# Substitutions in an antibody Fv modelled against a Peptococcus biotin-requiring enzyme

The target is a biotin-requiring enzyme from Peptococcus, possibly a single domain of it.

Target sequence: MTTLQMPQLSDDMTEALLCAWLVDEGAHFSAGEALYEVETDKVVAQIEADHAGTLLRQLAEAGEPVPCGADVAEVRYDDR

Starting heavy and light variable domains: VH: EVQLQQSGPELVKPGASVKMSCKASGYTFKTLRIHWVKQKPGQGLEWIGFIIIGNGVIKYNEKFKGKATLTSDKSSSTAYMELSSLTSKDSAVYYCARNKPLSLELAYWGQGTTLTVSS VL: DVLMTQTPLSLPVSLGDQASISCRSSQSLVDINGHNRLEWYLQKPGQSPKLLIYKASNRASGVPDRFSGSGSGTDFTLKISRVEAEDLGVYYCFQGLYFPFTFGGGTKLEIK

Folding the sequences together gives this model.
Amino acid sequence: MTTLQMPQLSDDMTEALLCAWLVDEGAHFSAGEALYEVETDKVVAQIEADHAGTLLRQLAEAGEPVPCGADVAEVRYDDR
Amino acid sequence: EVQLQQSGPELVKPGASVKMSCKASGYTFKTLRIHWVKQKPGQGLEWIGFIIIGNGVIKYNEKFKGKATLTSDKSSSTAYMELSSLTSKDSAVYYCARNKPLSLELAYWGQGTTLTVSS
Amino acid sequence: DVLMTQTPLSLPVSLGDQASISCRSSQSLVDINGHNRLEWYLQKPGQSPKLLIYKASNRASGVPDRFSGSGSGTDFTLKISRVEAEDLGVYYCFQGLYFPFTFGGGTKLEIK
Repeated sequence: MTTLQMPQLSDDMTEALLCAWLVDEGAHFSAGEALYEVETDKVVAQIEADHAGTLLRQLAEAGEPVPCGADVAEVRYDDR
Repeated sequence: EVQLQQSGPELVKPGASVKMSCKASGYTFKTLRIHWVKQKPGQGLEWIGFIIIGNGVIKYNEKFKGKATLTSDKSSSTAYMELSSLTSKDSAVYYCARNKPLSLELAYWGQGTTLTVSS
Repeated sequence: DVLMTQTPLSLPVSLGDQASISCRSSQSLVDINGHNRLEWYLQKPGQSPKLLIYKASNRASGVPDRFSGSGSGTDFTLKISRVEAEDLGVYYCFQGLYFPFTFGGGTKLEIK
């Protein structure tokens, strides 16, 4: 089990808006698949998975700001 | 098949307001990001803003704040744009567009709503 | 705002010619995932815009392989290897990374 954190999209960023979840709790995802969308006052981005796995829990709600470094999701990556 | 059906053409007088709609149908996901784009006759494309149906997240192009108001209705998968204090400069075709699932590009476009503001 | 500069503004061609359209952005369009957030759209006369290329080089579903996109950072190119009559219209580049999202000014592909 691995916990994912809100990335820092720029040096002076303190939080980002979690716009949308793209993967439901319990769903499997592939490497490179978008897990959720974020935006700041300047940019919009999708946060992609590094490895294939399963989304265990969504720890933040869509539509609410999330501080950089705060926990966003619990995942379980597939064994190789 | 994914479709965006926009409301019909509008002919209005200066100073009025108009509210146009964009209904999504076909393969829809939990959240729908609907963008609005303006095109004056014979001219290029200008991004107005987007709304995410479901959670109501909205982003405006600052140029259109105060002119455009975006709302939505999740139960009907419909986005709305209201344009206020209309002038001849607002005469244009207005498109709605949405992303594909799991991506951000504008893969699906409505047919456009023609707005004519004339005295 | 990110300025999107397209050249040429008008591109007259004969059917069967190769066509090349340039788009330059005022800042890098590389996102946090390393993707170039640059898209190309075609608007045929009397129609809505249609997505051709996303992430600089990926063809959208149903787009013929005579269309290819290339470039990175700030400089992007759309090529049509053999122009057909259905390709005529106005081509727009678009950046969807930085708010406000912006289109290029358009390139009209027309018969010579």

The site spans the target's Leu17–Ala20 strand and nearby Leu22, the acidic Glu37 and Glu39, and a loop leading into the Val44–Glu48 strand. Residues labelled heavy or light belong to the antibody and are numbered sequentially along each chain; all others belong to the target.

All structures and binding outcomes here are computational predictions, and none has been measured. Each variant is compared with the template, the best design up to that point, and a substitution is carried forward only where stated.

## Polar contacts of CDR-L1 and CDR-H1

Light p.Asn33Asp probably gives a worse binder. Asn33, in CDR-L1, hydrogen-bonds to the Gln46 backbone and rests against Glu48. Aspartate stays against Glu48 but loses the bond, and replacing an amide donor with a negative charge beside that glutamate is a likely cause.

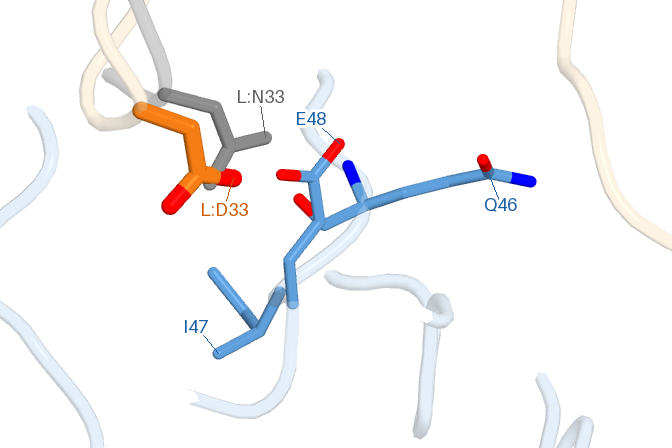
Light p.Asn33Asp with target Gln46, Ile47 and Glu48; close-ups show the old side chain in gray, the new in orange and target residues in blue. Throughout, dashed lines are the polar contacts of just the one model drawn; a bond that most other predictions lack is treated as absent in the text.

For heavy p.Arg33Phe, the prediction is poorer binding. This CDR-H1 arginine forms a salt bridge with Glu37. Phenylalanine lies against Ala20 and Glu37 but offers the carboxylate no polar partner, and the added packing apparently cannot compensate.

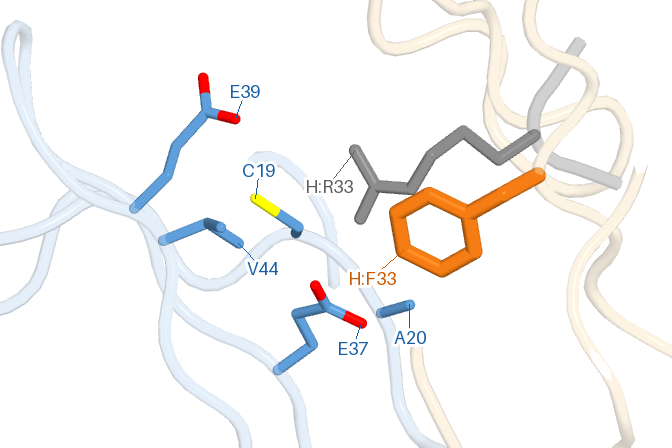
Heavy p.Arg33Phe with target Ala20, Glu37 and Glu39.

## Contacts of CDR-H2, CDR-L2 and CDR-H3

The binding outlook for heavy p.Asn55Thr is likely neutral. In CDR-H2, a hydrogen bond to the Cys19 backbone gives way to packing against Ala62. Either the two contacts are of similar value or neither contributes much.

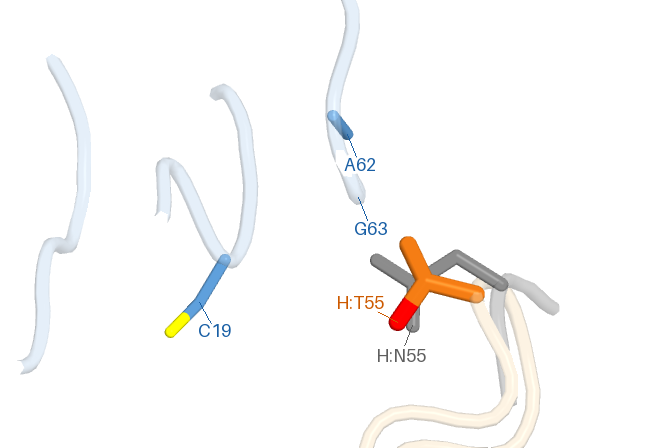
Heavy p.Asn55Thr with target Cys19, Ala62 and Gly63.

The light p.Lys55Arg substitution is predicted to be neutral for affinity. The CDR-L2 lysine only grazes Glu48, whereas arginine forms a salt bridge with it, and heavy Lys59 gains a hydrogen bond to the Thr40 backbone. These additions bring no evident benefit, perhaps because water competes for such polar groups.

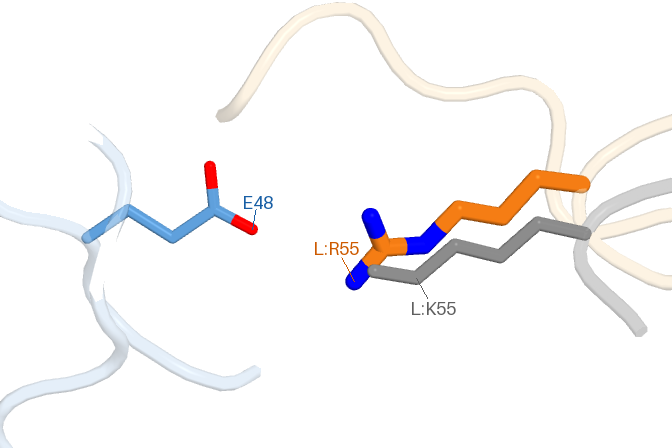
Light p.Lys55Arg with target Glu48.

The modelled interaction of heavy p.Leu102Met keeps the strength of the template. Methionine preserves this CDR-H3 position's contact with Leu22 and also reaches Glu33. A flexible nonpolar chain seems to serve as well as a branched one.

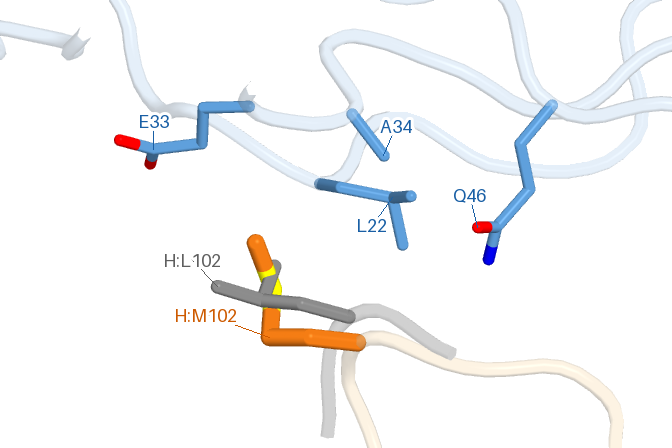
Heavy p.Leu102Met with target Leu22 and Glu33.

## The surface around Glu37 and Glu48

Heavy p.Arg33Ser is expected to lower affinity. The Glu37 salt bridge disappears, and serine makes no lasting contact with the target. Its hydroxyl can donate a hydrogen bond but is presumably too close to the main chain to reach.

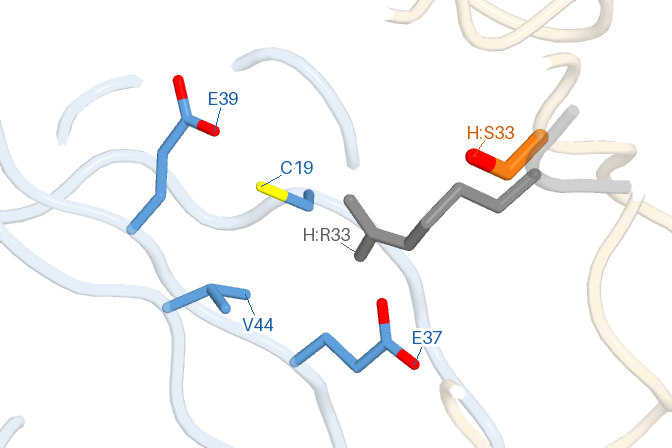
Heavy p.Arg33Ser with target Glu37 and Glu39.

Heavy p.Leu104Asp is probably a worse binder. The CDR-H3 leucine covers Ala45 and Gln46; aspartate retains only Gln46, while heavy Asn55 picks up contact with Ala62. Lost nonpolar coverage and a new carboxylate near an acidic surface could both contribute.

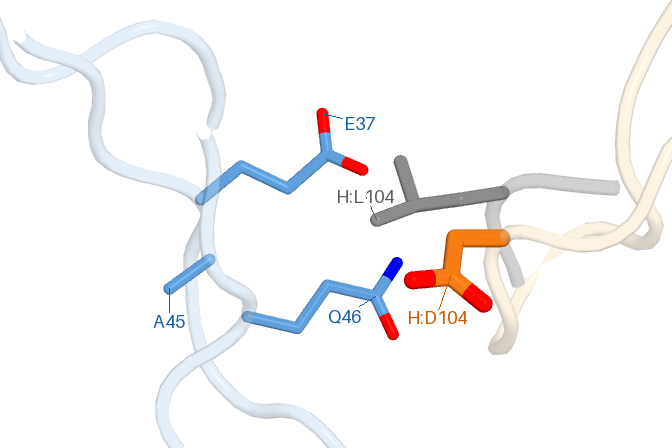
Heavy p.Leu104Asp with target Glu37, Ala45 and Gln46.

With heavy p.Arg33Tyr, predicted binding is unaffected. Tyrosine replaces the salt bridge by packing against Glu37 and hydrogen-bonding to it. Elsewhere, heavy Thr31 meets Ala20, heavy Lys59 bonds to the Thr40 backbone, and the heavy Leu102 backbone bonds to Gln46. These gains may help, but the contrast with phenylalanine suggests that a donor reaching Glu37 can stand in for the charge.

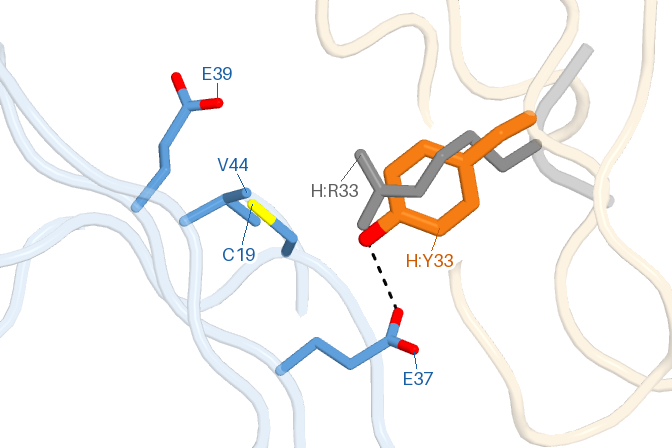
Heavy p.Arg33Tyr with target Glu37 and Glu39.

For light p.Asn33Arg, the computed binding outlook is strongly negative. Asparagine fits against Gln46 and Glu48, but the arginine variant yields no reliable pose, so its contacts cannot be read. A positive charge might seem suited to Glu48; the long side chain may simply not fit.

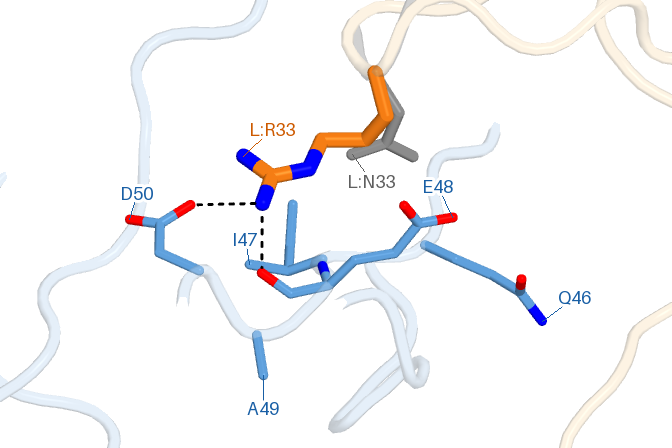
Light p.Asn33Arg with target Gln46, Glu48 and Asp50.

The heavy p.Arg33Lys substitution has essentially no effect on predicted affinity. Lysine maintains the Glu37 salt bridge, and heavy Lys59 adds a hydrogen bond to the Thr40 backbone. The result again fits a need for a long donor, without requiring arginine itself.

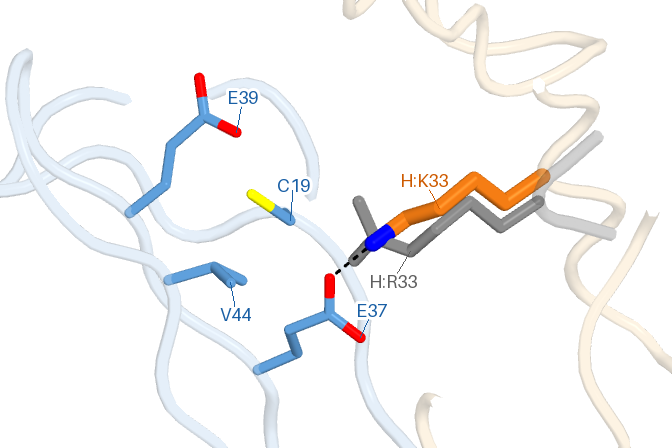
Heavy p.Arg33Lys with target Glu37 and Glu39.

## The Val44 strand and the Cys19 face

The modelled interaction of light p.Leu97His gains strength over the template. Leu97, in CDR-L3, engages Val44 only through a main-chain hydrogen bond. Histidine keeps this, adds a side-chain bond to the Val44 backbone and packs against Val43. A ring that is both flat and polar plausibly suits this exposed strand edge. The variant becomes the template.

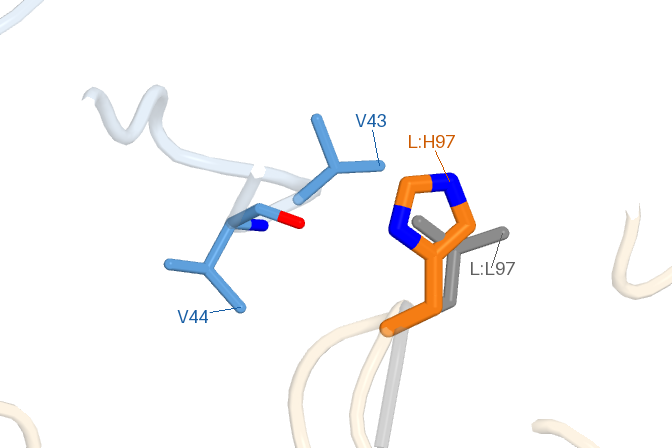
Light p.Leu97His with target Val43 and Val44.

Heavy p.Arg33Met is expected to reduce affinity. In place of the salt bridge, methionine makes only glancing contact with Glu37. It has much of lysine's length but no donor group, suggesting that reach alone is insufficient.

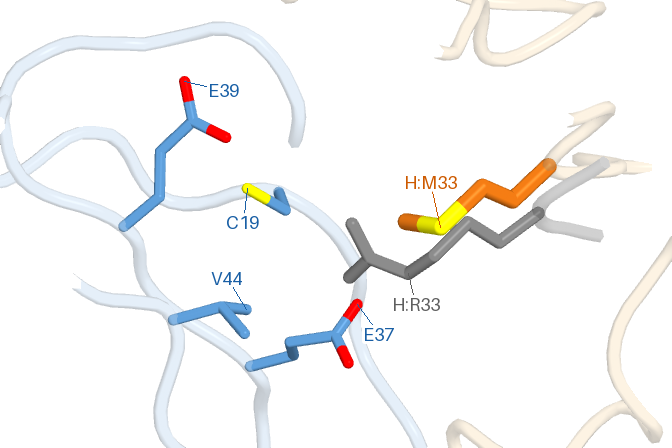
Heavy p.Arg33Met with target Glu37 and Glu39.

Heavy p.Val57Ile probably makes a better binder. In CDR-H2, valine touches Leu17, while the slightly longer isoleucine spans Leu17 and Cys19. Heavy Phe29 also meets Leu22, and heavy Arg33 extends its salt bridging to Glu39, although light Phe99 loses contact with that glutamate. Fuller coverage of the nonpolar patch is a reasonable explanation, possibly aided by these shifts. The template now carries light His97 and heavy Ile57.

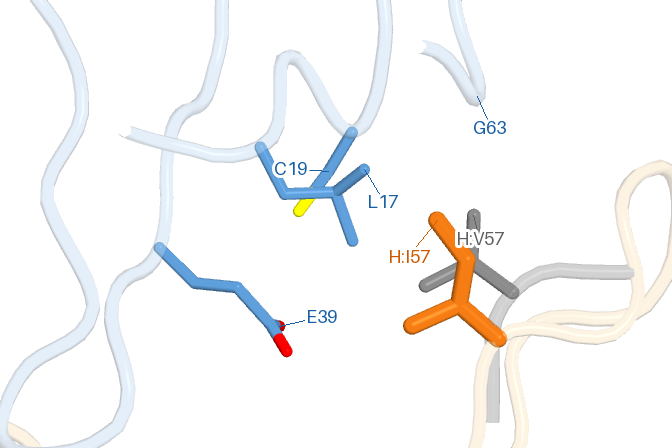
Heavy p.Val57Ile with target Leu17, Cys19 and Glu39.

## The backbone of Gln46 and Glu48

The prediction for light p.Asn33Ser is poorer binding. In this template, Asn33 hydrogen-bonds to the backbones of both Gln46 and Glu48. Serine keeps the Gln46 bond and the packing against Glu48, but not the Glu48 bond. Heavy Ile52 also loses contact with Cys19, while light Phe99 regains Glu39. A short hydroxyl appears to be an incomplete replacement for the amide.

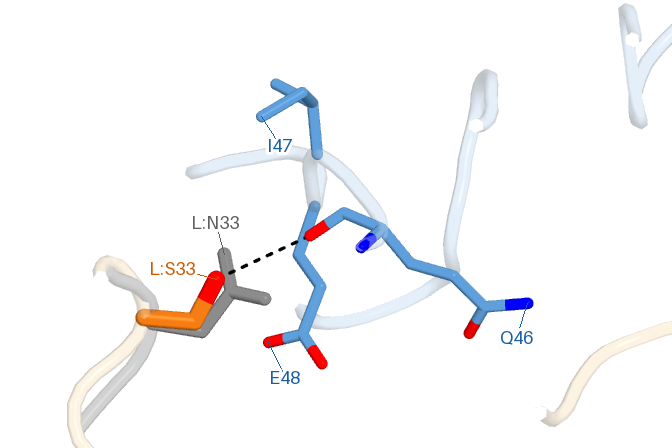
Light p.Asn33Ser with target Gln46, Ile47 and Glu48.

The binding outlook for light p.Asn33Pro is likely to be sharply negative. Proline still touches Glu48 but makes neither backbone bond. Heavy Arg33 and heavy Lys59 lose their salt bridges to Glu39, and heavy Phe29 leaves Leu22. Proline has no donor and restricts the main chain, so it may disturb the loop and the seating of the whole Fv.

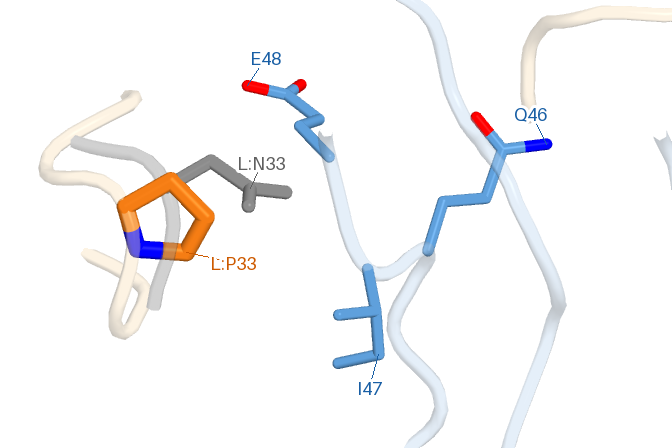
Light p.Asn33Pro with target Gln46, Ile47 and Glu48.

## Heavy-chain positions around Glu39 and Leu22

The heavy p.Phe50Gly substitution enhances predicted affinity. The CDR-H2 phenylalanine only brushes Glu39, and glycine has no persistent target contact, but light Phe99 packs against Glu39 again. Removing the ring may relieve crowding, although the contacts alone do not establish why the variant gains. Heavy Gly50 joins the template.

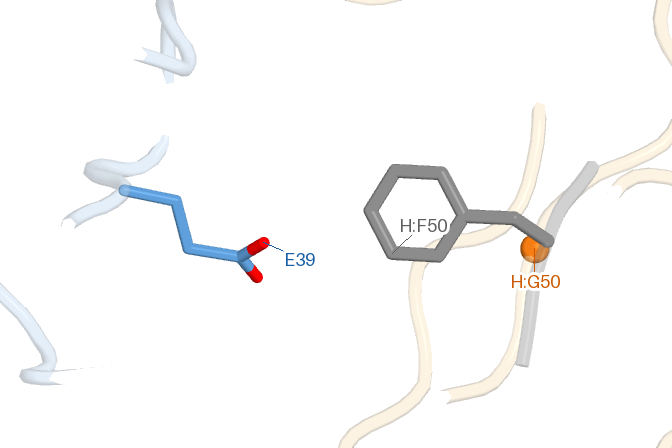
Heavy p.Phe50Gly with target Glu39.

The modelled interaction of heavy p.Leu102Phe is about as strong as the template's. Phenylalanine rests on Leu22 just as leucine does. Together with the methionine result, this suggests that the position tolerates several nonpolar shapes without rewarding extra bulk.

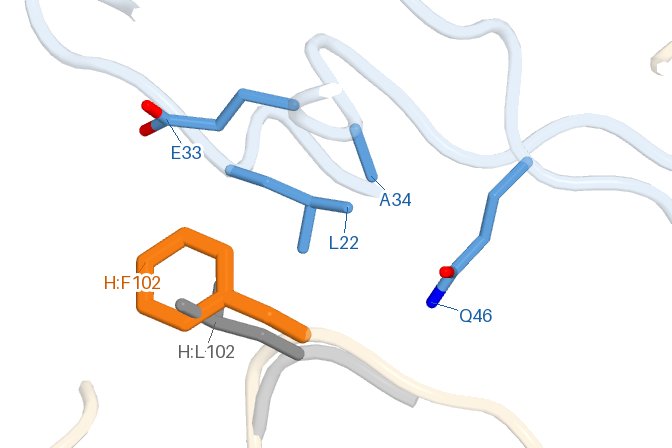
Heavy p.Leu102Phe with target Leu22, Glu33 and Gln46.

Heavy p.Lys30Pro is expected to leave affinity intact. This CDR-H1 lysine forms a salt bridge with Asp24 in the starting design but has no steady partner in the current template. Proline has none either, so there is apparently little to lose.

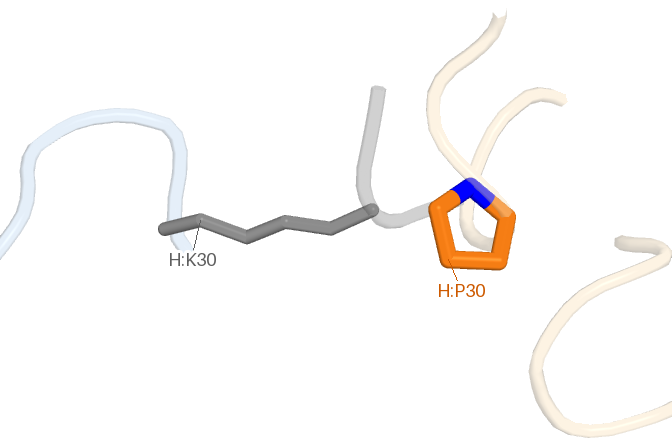
Heavy p.Lys30Pro, with the old binder laid onto the new pose and no target residue close enough to draw.

## The resulting interface

The best design combines light p.Leu97His, heavy p.Val57Ile and heavy p.Phe50Gly. It is predicted to bind far better than the starting Fv, with a confidently modelled interface.

Final sequence: VH: EVQLQQSGPELVKPGASVKMSCKASGYTFKTLRIHWVKQKPGQGLEWIGGIIIGNGIIKYNEKFKGKATLTSDKSSSTAYMELSSLTSKDSAVYYCARNKPLSLELAYWGQGTTLTVSS VL: DVLMTQTPLSLPVSLGDQASISCRSSQSLVDINGHNRLEWYLQKPGQSPKLLIYKASNRASGVPDRFSGSGSGTDFTLKISRVEAEDLGVYYCFQGHYFPFTFGGGTKLEIK

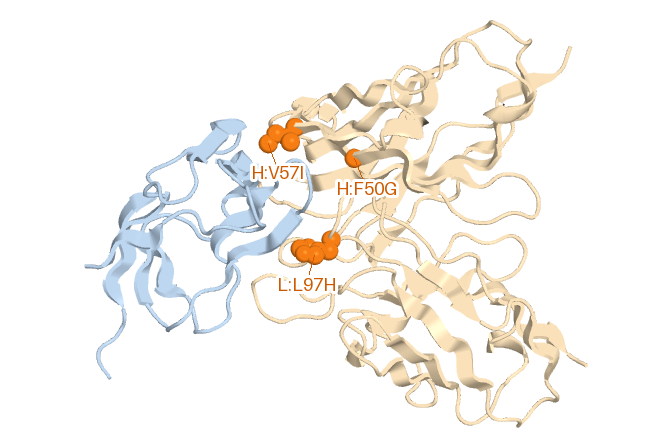
The whole final complex, with the target in pale blue, the binder in pale orange and side chains that differ from the start as orange spheres.

The predictions favor a binder that satisfies the target's exposed backbone from Lys42 to Glu48. Light His97 and light Phe99 bond to the main chain at Val44 and Lys42, respectively, and pack around Val43 alongside light Tyr98. At light 33, asparagine's compact, neutral amide outperforms every replacement tried, while light His35 bonds to Glu48.

At the acidic pair, the models favor a long hydrogen-bond donor at heavy 33. Arginine is retained, with lysine and tyrosine comparable in the starting design. Heavy Lys59 also pairs with Glu39, and glycine is preferred to phenylalanine at nearby heavy 50. Nonpolar side chains suit the other patches: isoleucine at heavy 57 over Leu17 and Cys19, leucine at heavy 104 over Ala45, and leucine, methionine or phenylalanine at heavy 102 against Leu22.

The predictions disfavor aspartate at light 33 or heavy 104, short or nonpolar residues at heavy 33, serine at light 33 and, most strongly, arginine or proline at light 33.